# Side-chain recognition between a minibinder and a transposon Pol protein

The target is the retrovirus-related Pol polyprotein from transposon TNT 1-94, from Endopterygota, or possibly one domain of it.

Target sequence: MTSNYLANIPKLKGRENYEEWCFAVQNVLVLENMASAITQRLAASSTETQNSDDAKAKAKLVLTIDPSLYVYIKYAATTYDLWEKLKNLFDDTGYTRKIGLLRKLINIRLENCDSMTQYVTQIVETSQRLQGTGFKISDEWIGALMLAGLPEKYGPMLMAIEHSGIEISAECRCHKNEADGHV

Starting binder sequence: MSKEEEKKGLREMIKWKRKRRERHIRLARRAAKSNSPRAKEEVRIAIKKARRFQRMIDALERILASL

Backbone model:
């Protein structure tokens, strides 16, 4: 068994070389028959041999990581946890980016825009970027968000339409008004 | 914000929703070429979505008319 392949990998410095580092490490893990360490979480019933093998894989990965990053990974218990932590830190298509775009989208307010046209454009553009990350969001939800940010003076008009049976739970609502049959 | 700026923004919002409604109508027409149960369900869903957009457009048109 050799770890010479890992010694030839440039150390992970951060976002700037994360994709290159991931590709190199994944290939080395395949060559060393350790690829499952980053694709599968250890079972709670894992054997001593499985635990020892994971500890070895984790140690090898840490040696490919620049020491400036150790503060972010020192509490990762397994190789899988280590891999997922780095992914969350540096992967632009990861969970953190999706949440950041979602937070941006829901915080767009007409009062903070130069015009209603800009308001609509910002919602559409941000939603397109969020959808580009693979986050699933319906165009009906985007349409409803546009209405939610309108000035309070329009609220009664918009609320009345939602309460007038436009609500999709209206199947449940309408059928529960079957009503007089259950008095 | 002037009434004209407000009307312009509402019209842009209506325009976007009309494009989405039309997309769902086109999806319904495409699915309707088949009589399979799957295709019939696709038609039903697309029409339902188009109706949701039409209700939003109607509300915005009423607001626009009130200005």
């Amino acid at each position: 068994m050799t770890s010479n392949y890992l010694a030839n990998i440039p150390k992970l410095k951060g976002r700037e070389n994360y994709e290159e580092w991931c590709f190199a490490v994944q290939n080395v893990l395949v060559l060393e028959n350790m690829a499952s360490a980053i694709t599968q979480r250890l079972a709670a019933s894992s054997t001593e041999t499985q635990n020892s093998d994971d500890a070895k894989a984790k140690a090898k990965l840490v040696l490919t990581i620049d020491p400036s990053l150790y503060v972010y990974i020192k509490y990762a218990a397994t190789t899988y946890d280590l891999w997922e932590k780095l992914k969350n830190l540096f992967d632009d298509t990861g969970y953190t980016r999706k949440i950041g775009l979602l937070r941006k989208l829901i915080n767009i307010r007409l009062e903070n825009c130069d015009s209603m046209t800009q308001y609509v454009t910002q919602i559409v553009e941000t939603s397109q970027r969020l959808q580009g990350t693979g986050f699933k969001i319906s165009d009906e939800w985007i349409g409803a968000l546009m209405l939610a940010g309108l000035p309070e003076k329009y609220g009664p008009m918009l609320m009345a339409i939602e309460h007038s049976g436009i609500e999709i739970s209206a199947e449940c609502r309408c059928h529960k008004n079957e009503a007089d049959g259950h008095v | 914000m002037s009434k004209e700026e407000e009307k312009k923004g509402l019209r842009e919002m209506i325009k976007w929703k009309r494009k989405r409604r039309e997309r769902h109508i086109r999806l319904a027409r495409r699915a309707a070429k088949s009589n399979s149960p799957r295709a019939k369900e696709e038609v039903r869903i697309a029409i339902k979505k188009a109706r949701r957009f039409q209700r939003m457009i109607d509300a915005l048109e009423r607001i626009l008319a009130s200005l």

All structures and binding effects described here are predicted by computation, and none has been measured in a laboratory.

## The first helix and the start of the second

Consider a first trial with three binder mutations: lysine 8 to glutamate, leucine 10 to isoleucine and tryptophan 16 to tyrosine. Relative to the starting design, predicted affinity is sharply lowered. Originally, Trp16 lies against the target's hydrophobic Val124, Ile142 and Met146, Leu10 meets target Met116, and Lys8 grazes target Thr117. The variant has no reliable bound pose. A smaller, more polar tyrosine may cover the hydrophobic patch poorly, but its effect is not isolated. The starting design remains the incumbent, the best design so far and the basis for the next trial.

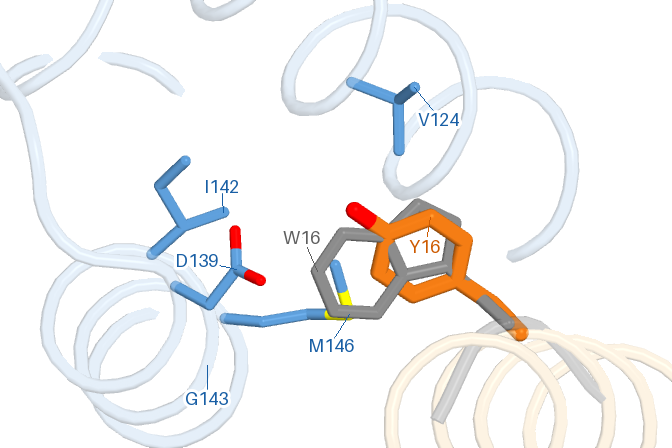
Tryptophan 16 to tyrosine, with the old side chain in gray, the new one in orange, and target Val124, Asp139, Ile142, Gly143 and Met146 in blue. Throughout, dashed lines are the polar contacts of just the one model drawn; some don't hold up in repeat predictions, and the text doesn't count them.

Assuming the binder acquires lysine 40 to leucine, the complex is predicted to be less stable. Neither residue makes a lasting contact with the target from this site on the second helix, so the contacts do not explain the loss. Lys40 stays.

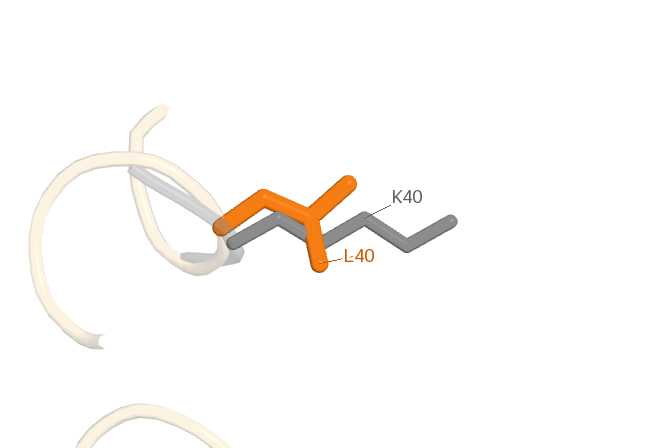
Lysine 40 to leucine, with the old binder laid onto the new pose and no target residue near enough to draw.

## The acidic patch at target Asp139 and Glu140

The next trial changes arginine 52 to glutamine. The predicted verdict is a loss. On the second helix, Arg52 forms a salt bridge with target Glu140 and rests against target Ile168, whereas glutamine hydrogen-bonds to the backbone of target Gly165. Binder Arg20 and Lys49 gain salt bridges to the acidic patch and Arg55 bonds to the backbone of target Ser164, while binder His24 loses its hydrogen bond to target Asp139. The new polar contacts apparently fail to compensate, and the mutation is dropped.

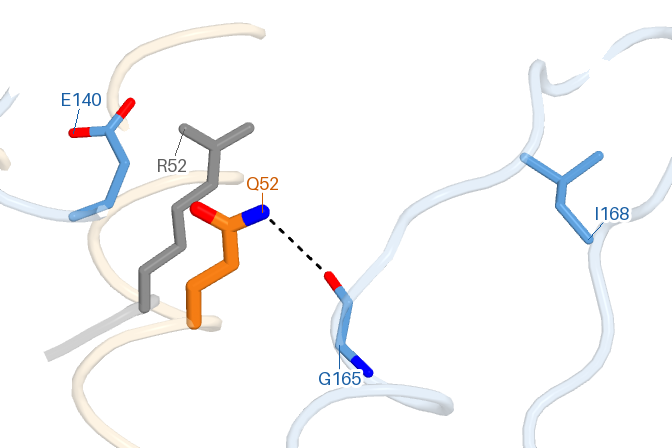
Arginine 52 to glutamine, beside target Glu140, Gly165 and Ile168.

Should arginine 52 to methionine be adopted, the target is expected to be held about equally tightly. Methionine also gives up the salt bridge but still lies against target Glu140. Again binder Arg20 and Lys49 pair with the acidic patch and His24 loses its hydrogen bond. Positive charge at position 52 therefore seems dispensable, and methionine may outdo glutamine because it keeps some packing there. The incumbent retains Arg52.

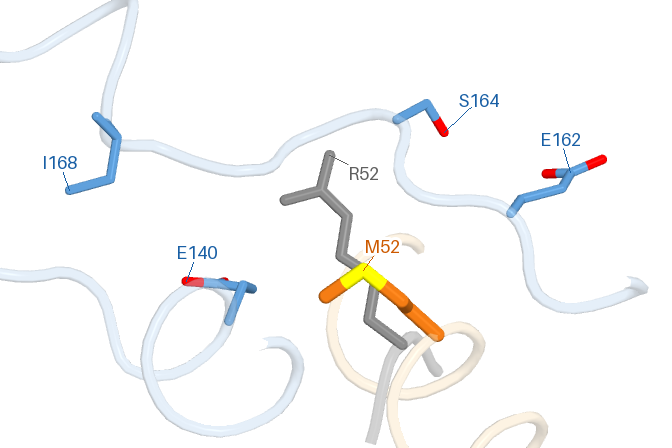
Arginine 52 to methionine, beside target Glu140, Glu162, Ser164 and Ile168.

Carrying lysine 49 to alanine, the binder is essentially unchanged in predicted binding. Lys49, one helical turn from Arg52, leans on target Glu140. Alanine preserves that contact, and binder Arg20 gains a salt bridge to target Asp139. The long, charged side chain seems to add little that other residues cannot supply, but without a gain the incumbent stands.

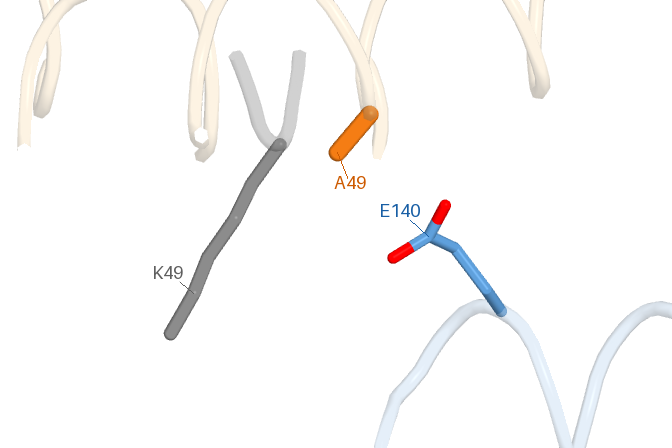
Lysine 49 to alanine, next to target Glu140.

## The hydrophobic surface from target Met116 to Leu158

Glycine 9 to alanine appears highly detrimental to predicted binding. Gly9, in the binder's first helix, only brushes target Met116, Thr117 and Val120, yet the alanine variant cannot be placed on the target with confidence. Alanine usually stabilizes a helix better than glycine does, so a plausible reading is that the helix approaches the target too closely to admit a methyl group. Glycine is kept.

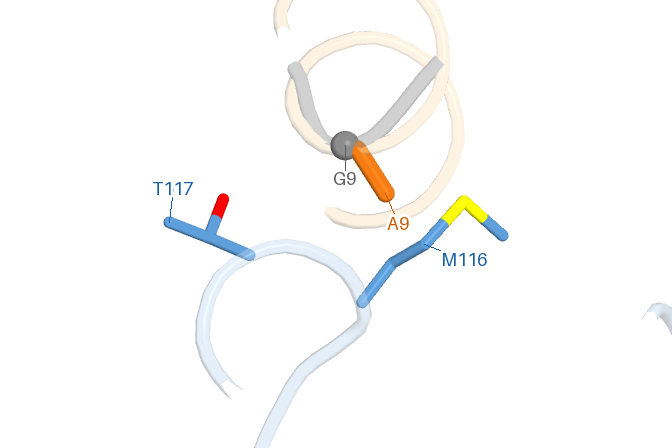
Glycine 9 to alanine, with the variant laid onto the earlier design's pose near target Met116 and Thr117.

Consider leucine 60 to phenylalanine. Relative to the incumbent, computed affinity is greatly lowered. Leu60 reaches from the second helix to target Leu147, and with phenylalanine no dependable binding mode emerges. Both side chains are hydrophobic, which suggests that the trouble lies in the size or shape of the rigid ring. Leucine remains.

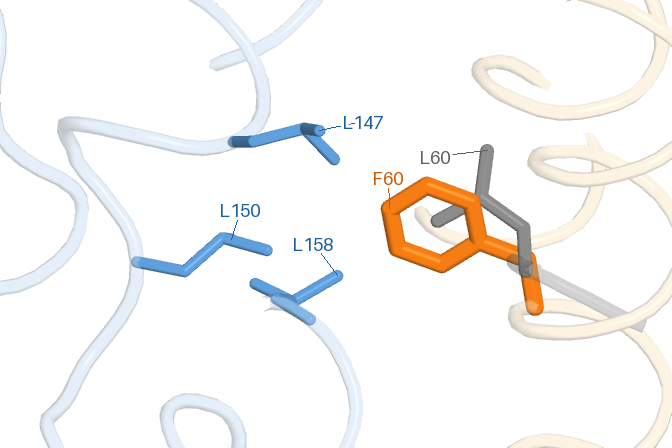
Leucine 60 to phenylalanine, among target Leu147, Leu150 and Leu158.

Assuming the binder acquires methionine 13 to phenylalanine, the modelled complex is far less stable. Met13, on the first helix, nestles among target Met116, Tyr119, Val120 and Leu150, while the variant's position on the target is uncertain. A flexible, unbranched methionine can probably follow contours that a flat ring cannot. The mutation is discarded.

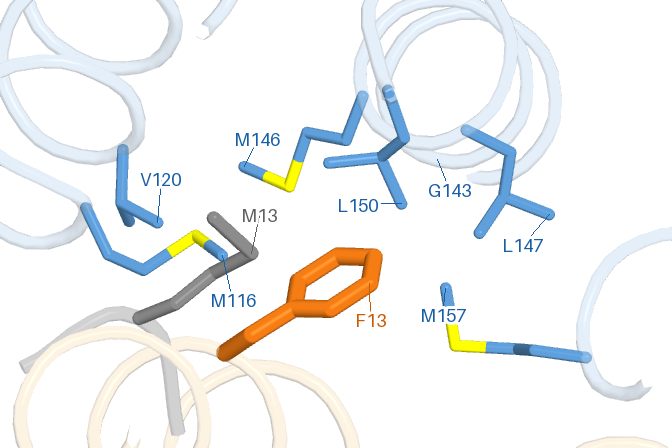
Methionine 13 to phenylalanine, with target residues including Met116, Val120, Met146 and Leu150.

The next trial changes isoleucine 63 to histidine. The predicted verdict is a gain. Near the end of the second helix, Ile63 touches target Tyr154, Met157 and Leu158, and histidine keeps the tyrosine and methionine. Binder Leu60 now meets target Met157, and Lys49 forms a salt bridge with target Glu140. Meanwhile, binder Met13 loses its packing against target Met116 and Leu150, as does Lys17 against target Leu147. An imidazole ring may suit its aromatic and sulfur-bearing neighbours, although the benefit could also come from the wider rearrangement. The His63 variant becomes the incumbent.

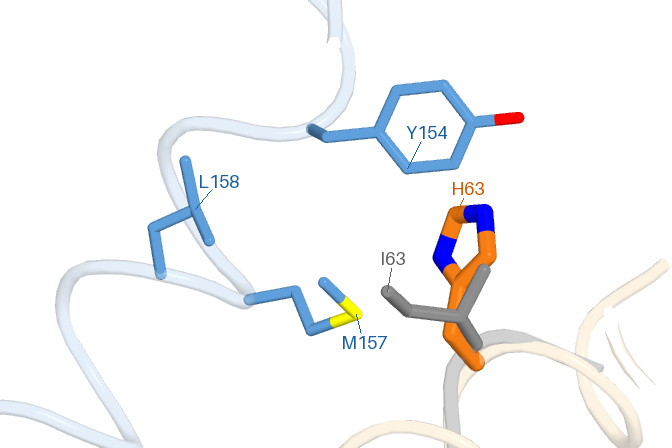
Isoleucine 63 to histidine, beside target Tyr154, Met157 and Leu158.

## The second helix and the target loop around Ser164

Should leucine 10 to isoleucine, lysine 49 to tyrosine and arginine 55 to glutamine be adopted, the target is predicted to be held more weakly. Ile10 only grazes target Met116, against which leucine sits firmly. Tyr49 touches target Glu140 but cannot form the salt bridge. Gln55 gives up arginine's packing and backbone hydrogen bond at target Ser164 and merely skims target Ile161. Binder Arg20 and Arg23 gain salt bridges to target Asp139 as His24 loses its hydrogen bond there. Each mutation weakens a contact, so any could contribute, and none is kept.

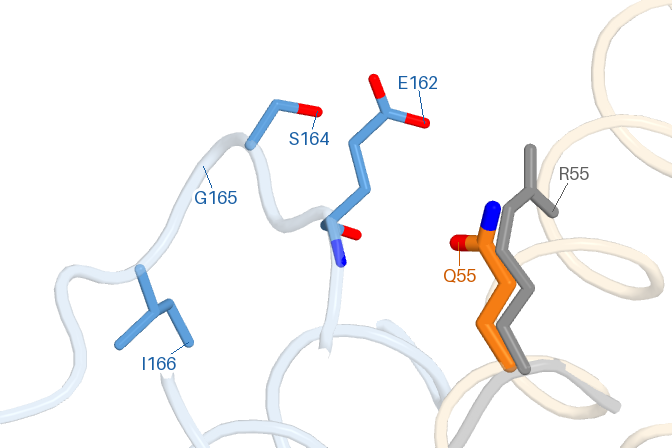
Arginine 55 to glutamine, near target Glu162, Ser164, Gly165 and Ile166.

Carrying leucine 10 to proline, arginine 52 to phenylalanine and phenylalanine 53 to histidine, the binder is severely impaired in predicted binding. In the incumbent, Leu10 meets target Met116, Phe53 lies across target Asp139 and Glu140, and Arg52 now only brushes that glutamate. The variant yields no trustworthy complex. Proline lacks the backbone amide hydrogen that a helix uses, making it a natural suspect, though the trial cannot separate the three mutations. The incumbent stands.

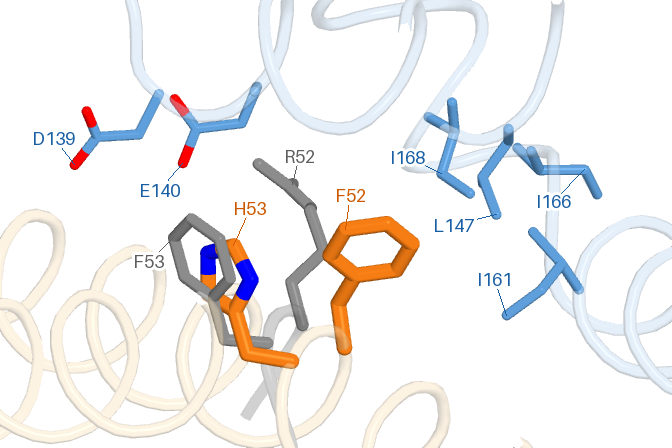
Arginine 52 to phenylalanine and phenylalanine 53 to histidine, with target residues including Asp139, Glu140, Ile166 and Ile168.

The combination of phenylalanine 53 to tyrosine, arginine 55 to glutamate and leucine 60 to histidine appears strongly detrimental to modelled binding. The original residues contact the target's acidic patch, Ser164 and Met157, respectively, and the variant has no well-defined pose. Glutamate cannot donate arginine's hydrogen bond, histidine brings polarity to a hydrophobic contact, and tyrosine needs room for a hydroxyl. Any of these may matter, and all are set aside.

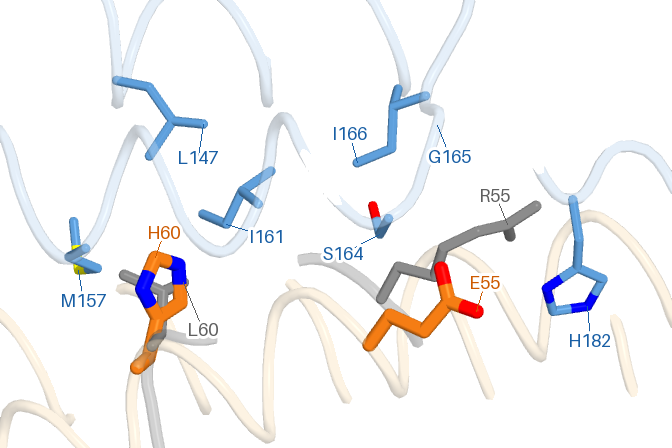
Arginine 55 to glutamate and leucine 60 to histidine, with target residues including Leu147, Met157, Ile161 and Ser164.

## The amino-terminal edge and the centre of the interface

Consider glutamate 5 to asparagine, glutamate 6 to aspartate and glutamate 12 to leucine, all in the first helix. Relative to the incumbent, predicted affinity is lowered. Glu6 forms a salt bridge with target Lys153 and a hydrogen bond with target Tyr154, whereas aspartate, one methylene shorter, scarcely reaches either. Position 5 remains in light contact, Leu12 gains packing against target Val120, and binder Met1 slips off target Ser115 and Met116. The shorter reach at position 6 is a likely but unproven cause. All three glutamates stay.

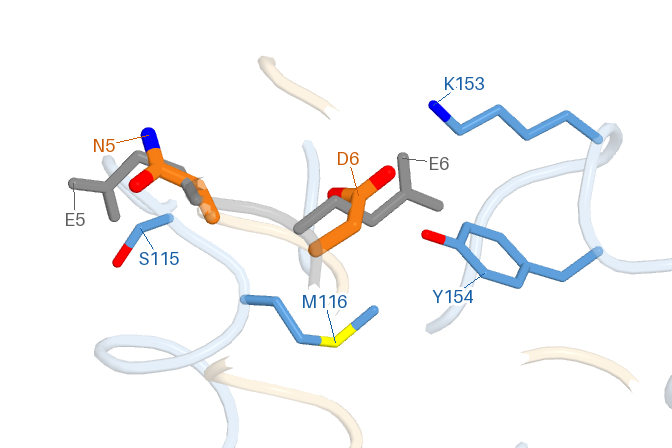
Glutamate 6 to aspartate and glutamate 5 to asparagine, near target Ser115, Met116, Lys153 and Tyr154.

Assuming the binder acquires methionine 56 to arginine, the complex is expected to be much less stable. From the second helix, Met56 spans target Leu147 and Ile161, while arginine holds only the isoleucine. Binder Lys49 also loses its salt bridge to target Glu140, although Arg20 and Arg23 pair with target Asp139. The bulky, positive guanidinium group may be hard to accommodate at this site. The mutation is rejected.

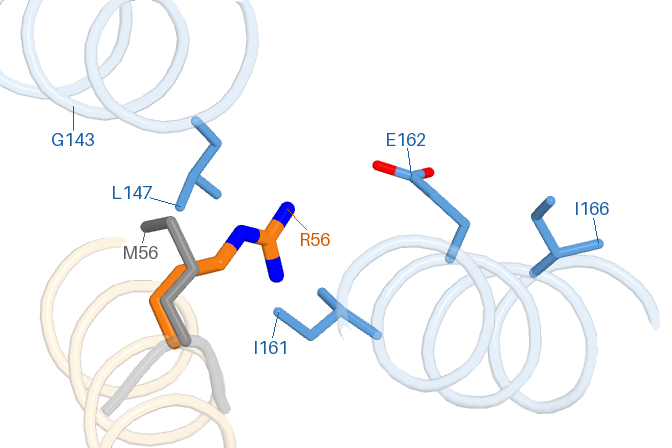
Methionine 56 to arginine, among target Gly143, Leu147, Ile161, Glu162 and Ile166.

The next trial changes arginine 20 to lysine. The predicted verdict is neutral. On the first helix, lysine keeps arginine's packing against target Asp139 and adds a salt bridge. Binder Arg23 also pairs with that aspartate, while His24 loses its packing there. Exposed ion pairs often gain little over their interactions with water, which may explain the even result. The incumbent is unchanged.

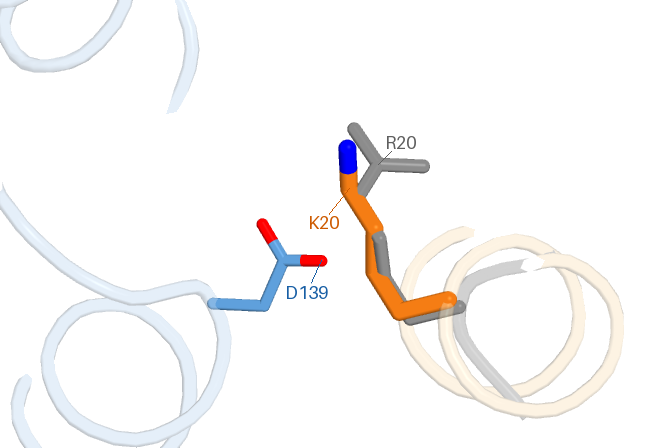
Arginine 20 to lysine, next to target Asp139.

Should glycine 9 to glutamine, lysine 17 to histidine and leucine 60 to phenylalanine be adopted, the target is predicted to be held far more weakly. In the incumbent, Gly9 skims the surface around target Met116, Lys17 hydrogen-bonds to the backbone of target Gly143, and Leu60 rests on target Met157. No convincing pose is found for the variant, which is dropped. The result agrees with the earlier single mutations at positions 9 and 60, so it reveals little about His17.

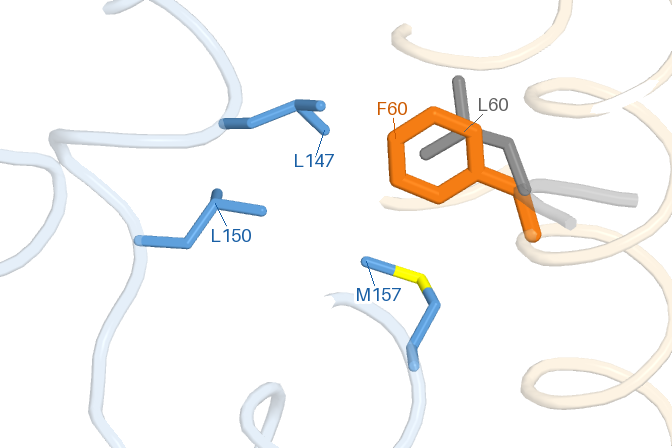
Leucine 60 to phenylalanine, beside target Leu147, Leu150 and Met157.

Carrying lysine 17 to arginine, arginine 20 to asparagine and arginine 52 to lysine, the binder is impaired in computed binding. Arg17 keeps the backbone hydrogen bond to target Gly143 and adds packing, Asn20 still touches target Asp139, and Lys52 turns a glancing contact with target Glu140 into a salt bridge. Binder Glu12 and Met13 gain packing too. However, binder His24 loses its hold on target Asp139, and Met1 leaves target Ser115. These mixed changes do not clearly explain the loss, and the incumbent stands.

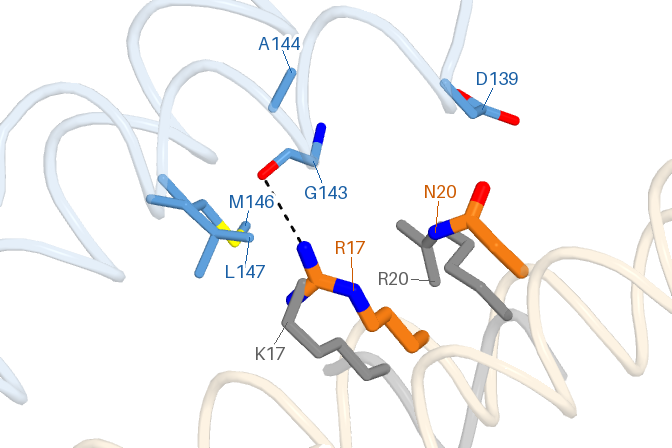
Lysine 17 to arginine and arginine 20 to asparagine, with target Asp139, Gly143, Ala144, Met146 and Leu147.

The combination of glutamate 5 to aspartate, arginine 20 to lysine and methionine 56 to glutamate appears beneficial to predicted binding. Where Glu5 makes only fleeting contact, Asp5 settles against target Ser115 and hydrogen-bonds to the backbone of target Met116. That residue begins a helix, where free amide groups suit a carboxylate. Binder Lys20 and Arg23 form salt bridges with target Asp139. Glu56 preserves methionine's contacts with target Leu147 and Ile161, presumably through its methylene groups. Since Lys20 alone is neutral, the gain may come from Asp5, Glu56 or the combination. All three mutations join the incumbent.

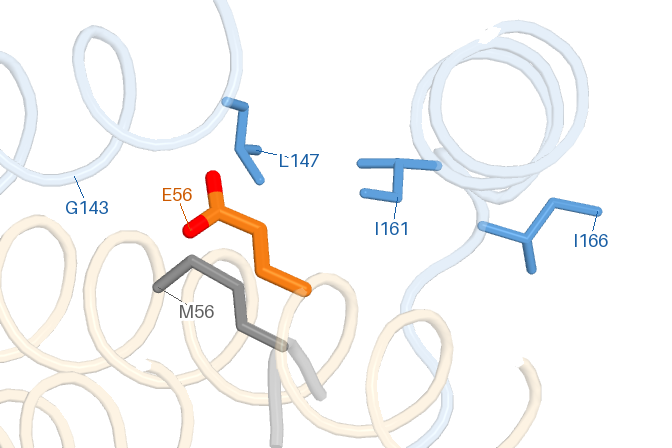
Methionine 56 to glutamate, among target Gly143, Leu147, Ile161 and Ile166.

## The interface as a whole

The best design overall carries Asp5, Lys20, Glu56 and His63. It is predicted to bind far better than the starting design, and its interface is modelled with confidence.

Final binder sequence: MSKEDEKKGLREMIKWKRKKRERHIRLARRAAKSNSPRAKEEVRIAIKKARRFQREIDALERHLASL

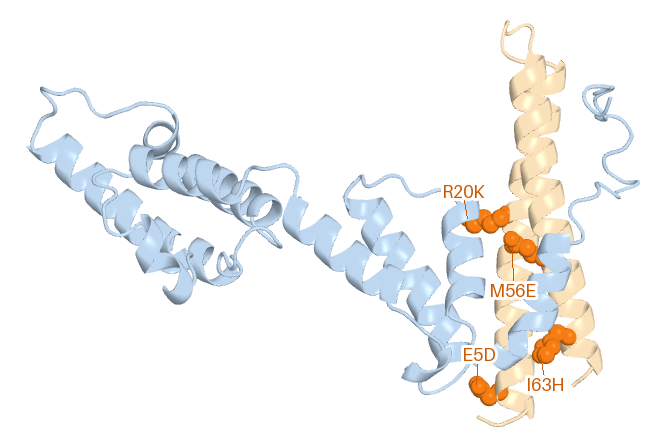
The whole final complex, with the target in pale blue, the binder in pale orange and the side chains that differ from the start as orange spheres.

On the binder's first helix, the predictions favor glycine at position 9 and a flexible methionine at 13, against target Tyr119, Val120 and Met146. Leu10 and Trp16 extend this hydrophobic face, though both are tested only in combinations. On the second helix, they favor leucine at 60 and histidine at 63, beside target Met157 and Tyr154. Position 56 suits an unbranched side chain that reaches both target Leu147 and Ile161, as methionine and glutamate do.

Around this core, the favored design directs Asp5 to the backbone of target Met116, Glu6 to target Lys153 and Tyr154, and Lys17 to the backbone of target Gly143. Binder Lys20, Arg23, His24 and Phe53 surround target Asp139, and Arg55 lies on the target loop at Ser164. Positive charge seems optional at binder positions 49 and 52, where the starting design tolerates alanine and methionine, respectively.

The predictions argue most strongly against enlarging binder Gly9, placing phenylalanine at 13 or 60, or placing arginine at 56. They also disfavor glutamine at 52 and leucine at 40 and, less certainly, a shorter acid at 6 or proline at 10. Overall, they favor preserving the fit of the hydrophobic core over adding salt bridges, which appear in better, unchanged and worse variants alike.